Designing a small binder for Topoisomerase I damage affected protein 2

A histidine, flanked in sequence by alanine and leucine, sits on a β-strand of Topoisomerase I damage affected protein 2 from Ogataea. That strand and its surroundings were the site for a 93-residue minibinder. Nothing here was made or assayed, so every structure and binding effect is a prediction.

Target sequence: MSALEVDLLNGDKLPVTKTELADQLDTLFKGDVSEYVENVLAKLTQTSSKYKYVVNAHLIDSKEADCGIQSFFGAAWNSSTDGTATLKKELDNGWLVVTIVFLRRE

Starting binder: SELLDEALKEIESMLAVIADDDDDDDDKVMEGTVDLGGGNTLEIKIRLHIKDDVVTVFEYTFNLPISKEELLKFIEKASELAIEAAIKILKNN

A model of the two together, with the target as the first chain:
């Protein structure tokens, strides 16, 4: 069982901790990426109504590929209120990388 | 990486098409194949889901070895493109 790796940018602005994300999100993947992301959003929405979310999921289907982990961020957001989480999980035949952008509502 | 630069251009084009689509369906799918040269290809499938939040799912199938460093840079750049597209969608809606 590979562990889910989690990295945060502006973590002190987020409604969840790194540990909470790792614990809650590691067990949600059941083999369908679209279903996984919907479940992640449901958990995040239950945690806070103060954010909109942008989620990018990358399913890499390659036996030859290997992927590191790194925080991703966009320049078109408010760095005083917003943040990101990047999640990486090794799968049987590839990798799943998910970036969640937490966009603070007013 | 120069190997995957054409793939990033294709992703940017696909995202632009999906983001401009005024279809009232909130779940959009687009597929493409990128020729990487030397008989190598990358198959890309993008799913875009828009409700209150924006979700983009990329599925990539490579038929060649890709180094860890090249793949990480590619995913980072693809994510930036998708985040920029998503923020434009949210600002326009």
């Amino acid at each position: 069982m590979s562990a889910l790796e989690v990295d945060l940018l502006n973590g002190d602005k987020l409604p969840v901790t790194k540990t909470e994300l790792a614990d809650q999100l590691d067990t949600l993947f059941k083999g369908d990426v679209s279903e996984y992301v919907e479940n992640v959003l449901a958990k995040l929405t239950q945690t806070s109504s103060k954010y909109k979310y942008v989620v990018n999921a990358h399913l890499i289907d390659s036996k030859e590929a290997d992927c590191g982990i790194q925080s991703f961020f966009g320049a078109a957001w408010n760095s005083s209120t917003d943040g990101t989480a990047t999640l990486k999980k090794e799968l049987d035949n590839g990798w799943l990388v998910v970036t969640i952008v937490f966009l603070r509502r007013e | 990486s120069e190997l995957l630069d054409e793939a990033l251009k294709e992703i940017e084009s696909m995202l632009a098409v999906i983001a401009d689509d005024d279809d009232d369906d909130d779940d959009k799918v687009m597929e493409g194949t990128v020729d990487l040269g030397g008989g190598n290809t990358l198959e890309i499938k993008i799913r875009l889901h828009i409700k209150d939040d924006v979700v983009t799912v990329f599925e990539y199938t490579f038929n060649l070895p890709i180094s860890k460093e090249e793949l990480l840079k590619f995913i980072e750049k693809a994510s930036e493109l998708a985040i920029e597209a998503a923020i434009k969608i949210l600002k326009n809606n």

In the starting model, the binder's third strand paired with the target strand carrying that histidine, His58, and the binder's second helix lay alongside. Each step made substitutions in the best binder so far, called the parent.

Step 1. With Val54→Ala and Glu59→Ile, both in the third strand, predicted affinity was higher than the parent's. The strand pairing slid by one residue. Glu59 had rested on the target's Leu59, whereas Ile59 made backbone hydrogen bonds with its Ala57 and Leu59 and packed against its His58. Ala54 gave up valine's backbone pairing and leaned on the target's Tyr53. Isoleucine's liking for strands may have favored the new alignment, though neither substitution was tried alone. This became the parent.

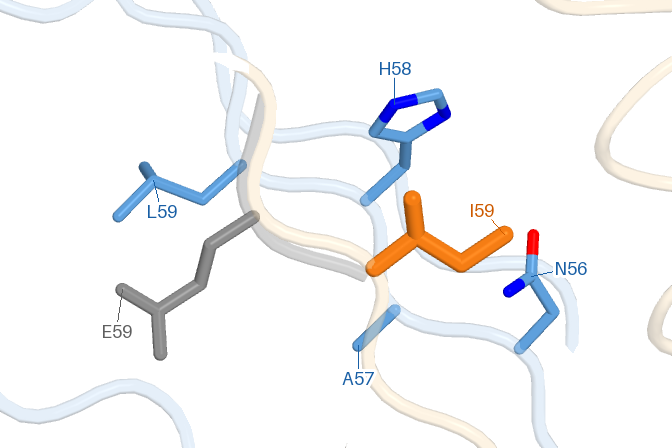
Glu59→Ile near target residues Ala57, His58 and Leu59, with the old side chain gray, the new one orange and the target's residues blue. Throughout, dashed lines are the polar contacts of just the one model drawn; the text goes by what most predictions agree on, which may be fewer bonds.

Step 2. The Glu76→Tyr, Glu80→Arg variant was predicted to bind about as tightly as the parent. On the second helix, Tyr76 kept glutamate's contact with the target's Phe72 and added its Gln70, while Arg80 reached the target's Phe73 from a previously idle position. Extra contact here brought no evident gain, and the parent stayed.

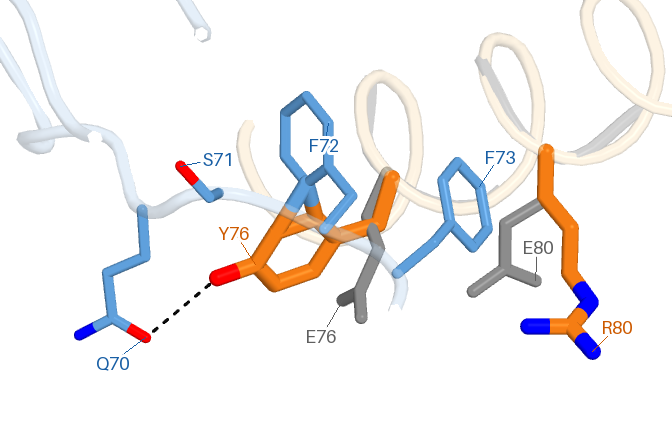
Glu76→Tyr and Glu80→Arg beside the target's Gln70, Phe72 and Phe73.

Step 3. Carrying Glu80→Gly and Ala86→Lys, the binder engaged the target far less strongly in the prediction. No reliable docked arrangement emerged. Both positions lie in the second helix, where Glu80 had no lasting partner and Ala86 had nestled against the target's Val54. Glycine may have loosened the helix, or a long, charged lysine may have crowded that greasy contact.

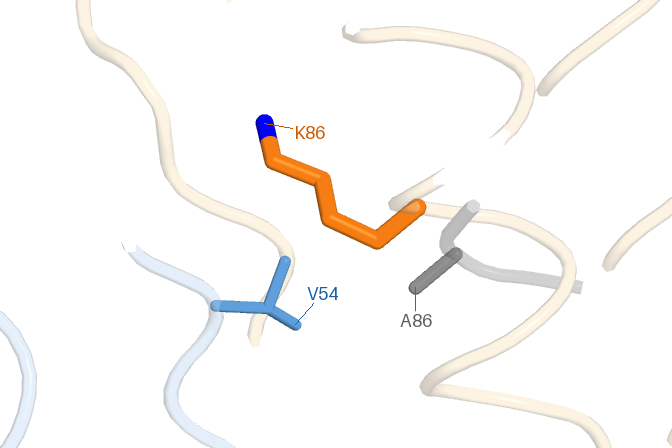
Ala86→Lys next to the target's Val54.

Step 4. On making Leu64→Ser and Glu80→Arg, predicted binding went down. Loop position 64 only brushed the target's Asp61 before and after, and Arg80 grazed its Phe73 and Ala75. Elsewhere, the helix lost packing against the target's His58, Asn56 and Val54. Arg80 had been tolerated in step 2, which casts some suspicion on the serine, though its own contacts offered no explanation.

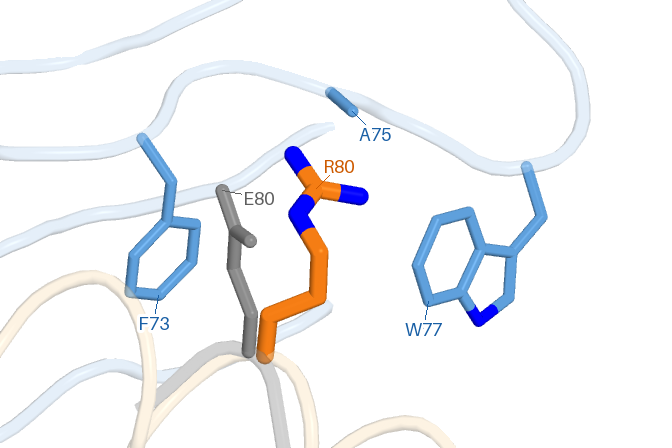
Glu80→Arg with the target's Phe73, Ala75 and Trp77.

Step 5. All told, the Tyr60→His, Ile83→Val variant was expected to bind much like the parent. In the strand, His60 preserved tyrosine's packing on the target's Leu59 and added a hydrogen bond to its Asp61. In the helix, Val83 still met the target's Val54 and Val101, trading its Asn56 for Phe73. A ring for a ring and one branched hydrocarbon for another seemed acceptable, but the parent was retained.

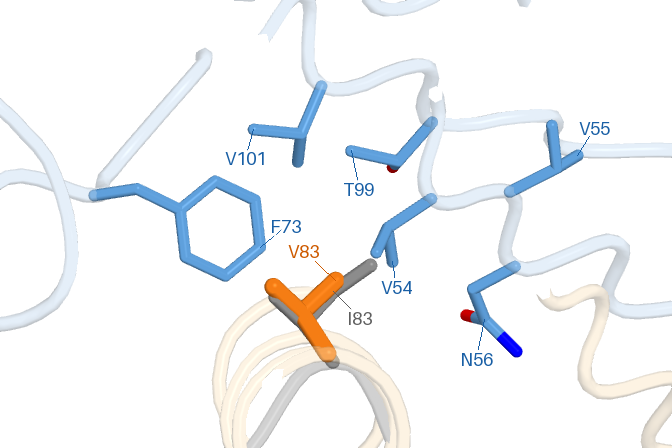
Ile83→Val among the target's Val54, Asn56, Phe73 and Val101.

Step 6. For Asp53→Asn with Ala78→Pro, computed affinity was far lower. At the start of the third strand, Asn53 kept the backbone pairing with the target's Tyr53 but lost aspartate's salt bridge to its Arg105 and packing on its Lys52. Pro78 pressed on the target's His58, which alanine had only skimmed. Removing a charge beside basic residues and putting proline inside a helix were both plausible causes.

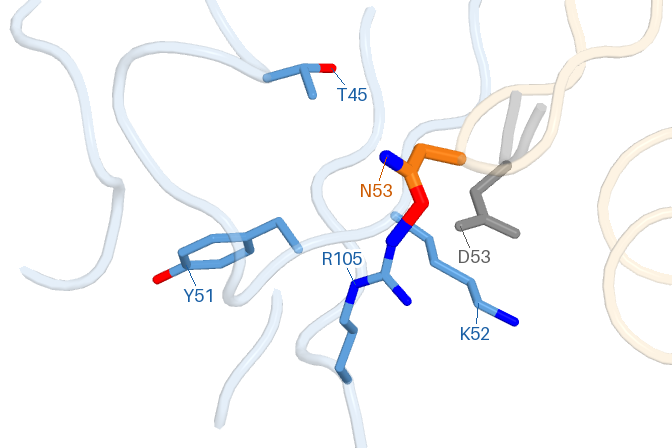
Asp53→Asn near the target's Lys52 and Arg105.

Step 7. The Arg47→Asp, Lys51→Gln variant was modelled as binding about as tightly as the parent, and was not kept. In the second strand, Asp47 dropped arginine's hydrogen bond to the target's Ser34. In the following loop, Gln51 gave up lysine's salt bridge to the target's Glu38. Both links appeared dispensable, perhaps because water competes well for such polar groups.

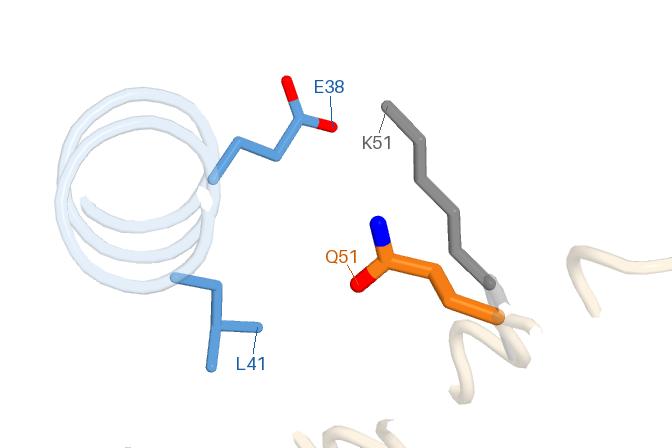
Lys51→Gln beside the target's Glu38 and Leu41.

Step 8. With Ile59→His and Asn63→Asp, the binder was predicted to engage the target less strongly. His59 lost isoleucine's backbone bonds to the target's Ala57 and Leu59, along with the packing on its His58. In the adjoining loop, Asp63 lost its backbone link to the target's Asp61, possibly through charge repulsion. The strand pairing had frayed at both positions.

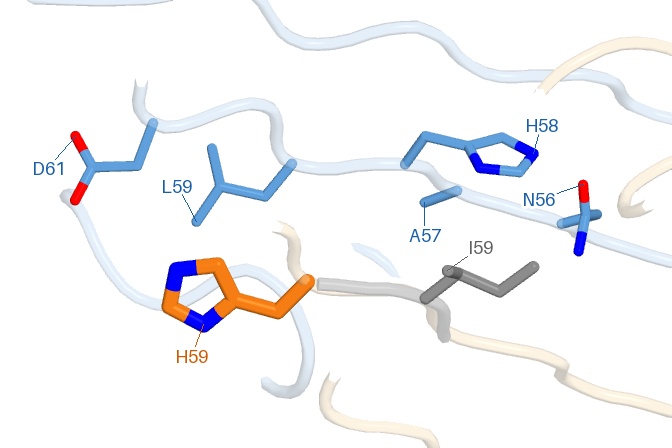
Ile59→His opposite the target's Ala57, His58 and Leu59.

Step 9. After Thr56→Ala and Tyr60→Glu, predicted binding fell sharply. Within the third strand, position 56 moved from the target's Val55 to its Val37 and Leu41, while Glu60 still touched its Leu59. Alanine is a poorer strand former than threonine, and glutamate put a negative charge near the target's Asp61, so either could have contributed.

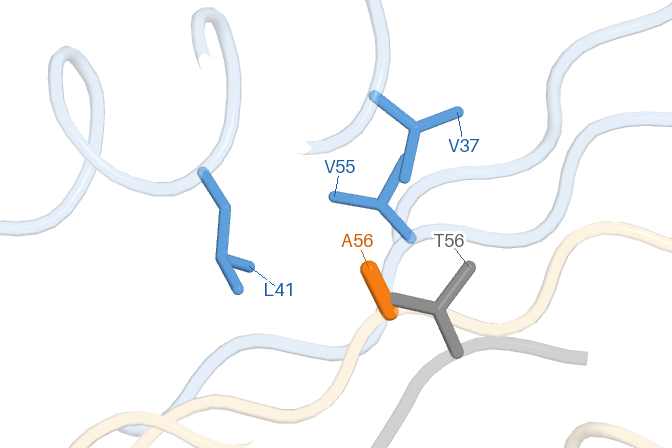
Thr56→Ala with the target's Val37, Leu41 and Val55.

Step 10. Overall, the Lys51→Pro, Phe74→Ile variant was expected to bind far more weakly. The model could not place it with any certainty. Lys51 had formed a salt bridge with the target's Glu38, and Phe74, in the helix, had packed against its His58. Step 7 had shed that bridge harmlessly, so proline's rigidity in the loop or the missing aromatic ring seemed likelier causes.

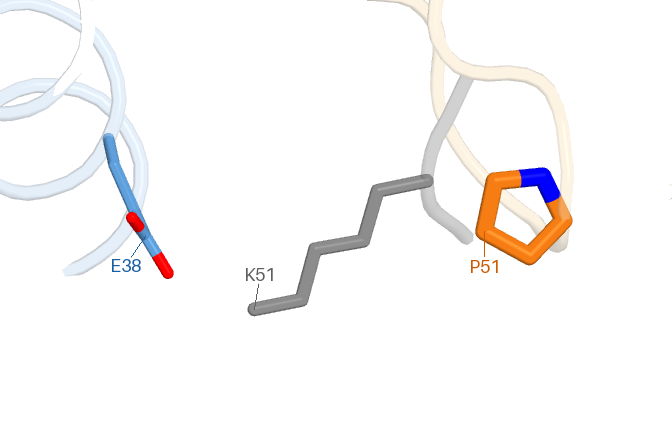
Lys51→Pro, overlaid on the parent's pose, near the target's Glu38.

Step 11. Thr61→Phe together with Phe74→Asn gave a much lower predicted affinity. Thr61 had hydrogen-bonded to the target's His58 and paired with the backbone of its Leu59 and Asp61, but the bulky Phe61 merely grazed all three. Asn74 also let go of that histidine. The variant thus lost two holds on one target residue, one from the strand and one from the helix.

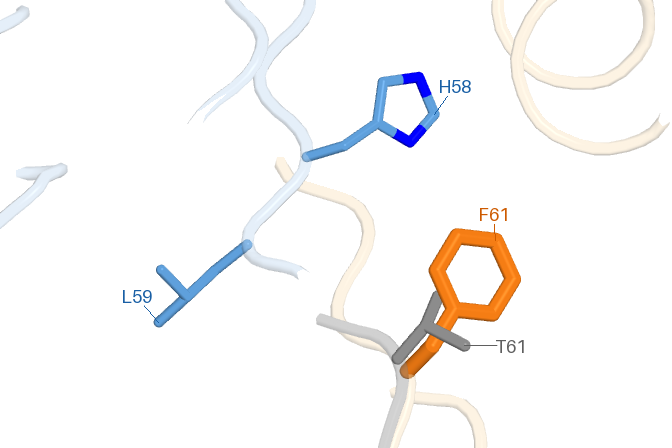
Thr61→Phe against the target's His58 and Leu59.

Step 12. The Leu72→Phe, Ser79→Leu variant was computed to bind far less tightly than the parent. No trustworthy complex was found. In the parent's helix, Leu72 lay on the target's Phe72, and Ser79 sat lightly by its Asn56, Phe73 and Thr99. Enlarging both may have left the helix too little room to settle.

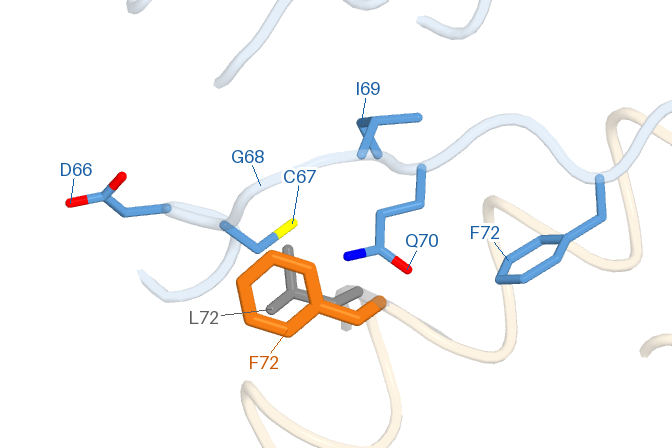
Leu72→Phe near the target's Gly68, Gln70 and Phe72.

Step 13. With Phe62→Lys and Leu72→Gln, the binder engaged the target more strongly in the model. Gln72 exchanged leucine's packing on the target's Phe72 for a hydrogen bond to the backbone of its Gly68, and an amide suits such exposed loop backbone. Lys62, ending the third strand, only skimmed the target's Asp61, where phenylalanine had packed, although its charge may have helped. Farther off, the binder's His49 gained the target's Glu38 and Leu41, and the binder's Asp52 gained its Thr45. The credit could not be divided, and both substitutions passed into the new parent.

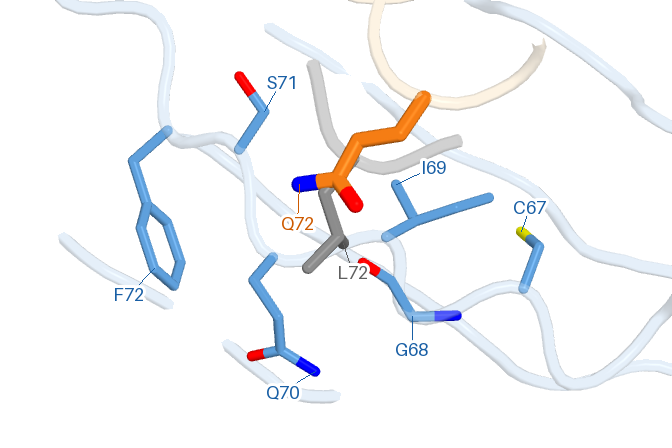
Leu72→Gln beside the target's Cys67, Gly68 and Phe72.

Step 14. With Tyr60→Glu and Lys91→Arg, predicted binding dropped. Glu60 stayed on the target's Leu59 but lost tyrosine's packing and hydrogen bond with its Asp61. Arg91, late in the helix, just reached the target's Ala76, where lysine had made no stable contact. Together with steps 5 and 9, this suggested that position 60 accepts a polar ring more readily than an acid.

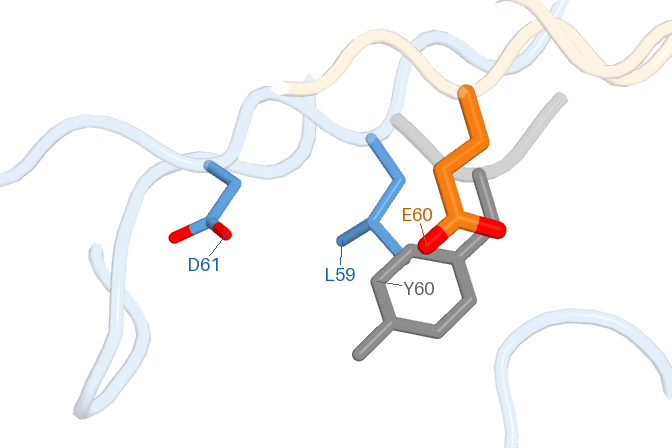
Tyr60→Glu next to the target's Leu59 and Asp61.

Step 15. On balance, the Phe58→Thr, Ala86→Gly variant was expected to bind more weakly. From the third strand, Phe58 had spanned the target's Val33, Ser34 and Leu59, whereas Thr58 reached only its Ala57. Gly86 kept little of alanine's contact with the target's Val54. Both substitutions removed nonpolar surface, which probably loosened the fit.

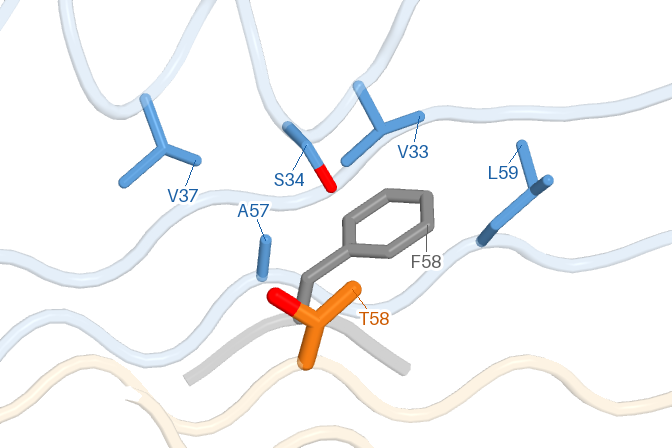
Phe58→Thr among the target's Val33, Ser34, Ala57 and Leu59.

Step 16. For Leu64→Ala plus Glu76→Val, modelled affinity was lower than the parent's. Neither original residue held the target steadily, and of the replacements only Val76 brushed it, at Phe73. These contacts did not explain the decline. Shrinking Leu64 had accompanied a loss in step 4 too, hinting that it supports the binder's own fold.

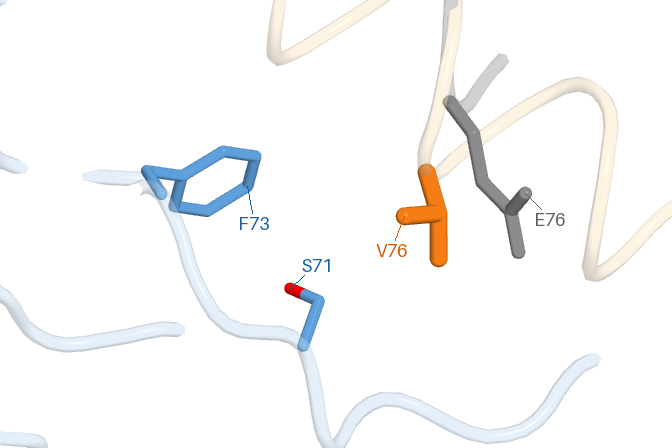
Glu76→Val near the target's Ser71 and Phe73.

Step 17. The Ala54→Leu, Gln72→Asn variant was predicted to bind much less tightly. Leu54 kept alanine's contacts with the target's Leu41 and Tyr53 and added its Thr45, while the binder's His49 and Asp52 lost their hold on that target helix. The shorter Asn72 bonded to the backbone of the target's Asp66 and Cys67 instead of Gly68. Leucine may have displaced its neighbors, or asparagine may have shifted the binder's helix.

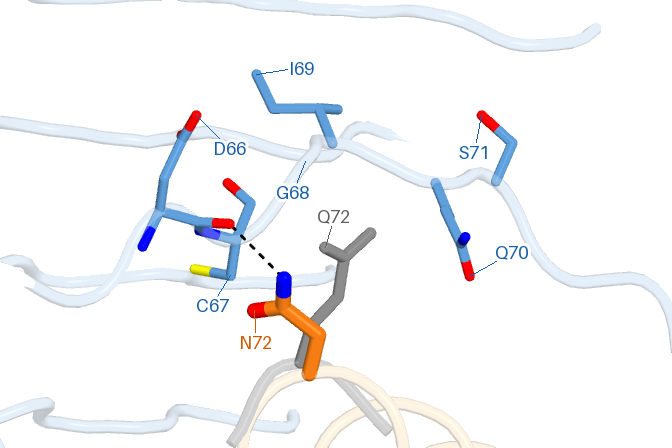
Gln72→Asn along the target's Asp66, Cys67 and Gly68.

Step 18. Bearing Ala82→Glu and Leu90→His, the binder engaged the target far less strongly in the prediction. Both sit in the second helix. Glu82 hydrogen-bonded to the target's Asn56 and His58, where alanine had barely reached the former. His90 bonded to the backbone of the target's Tyr53 but lost leucine's packing on its Leu103. The new bonds may not have repaid the cost of stripping water from polar groups and losing a hydrophobic contact.

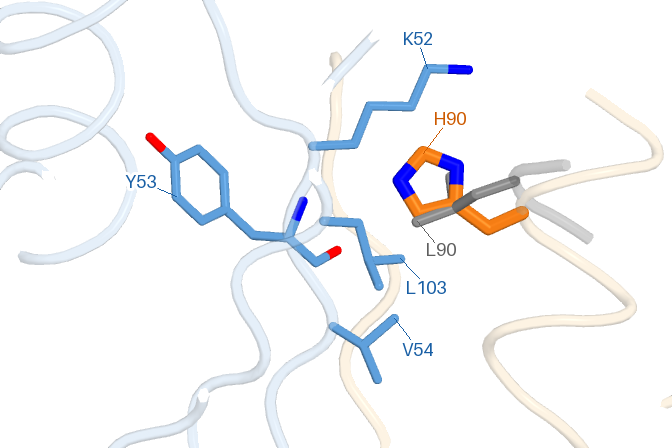
Leu90→His with the target's Lys52, Tyr53 and Leu103.

The best design overall came from step 13 and carried Val54→Ala, Glu59→Ile, Phe62→Lys and Leu72→Gln. It was predicted to bind far better than the starting binder, with a confidently modelled interface.

Final binder: SELLDEALKEIESMLAVIADDDDDDDDKVMEGTVDLGGGNTLEIKIRLHIKDDAVTVFIYTKNLPISKEELQKFIEKASELAIEAAIKILKNN

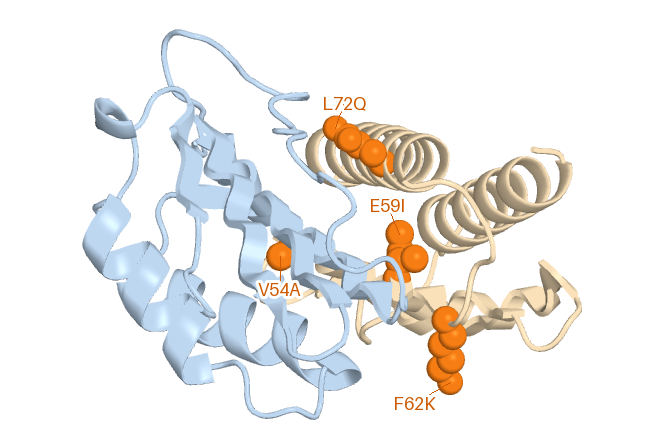
The whole final complex, with the target pale blue, the binder pale orange and side chains that differ from the start as orange spheres.

Because substitutions came in pairs, preferences at single positions remain inferences. The predictions favored a continuous strand pairing, with the binder's Val55, Val57, Ile59 and Thr61 bonded to the target's backbone from Tyr53 to Asp61. They also favored surrounding the target's His58 with the binder's hydrophobic Ile59, Phe74 and Ile75, plus a hydrogen bond from Thr61.

Elsewhere on the binder, the models preferred a large nonpolar group at 58, a polar ring at 60, an acid at 53 facing the target's Arg105, and glutamine at 72 reaching the target's loop backbone. Small residues suited 54, 79, 82 and 86, while branched hydrocarbons at 83, 87 and 90 covered the target's sheet around Val101 and Leu103. The predictions argued against proline or glycine in the binding helix, acids near the target's Asp61, shrinking the binder's Leu64, and adding bulk or polarity where the two proteins already fitted closely.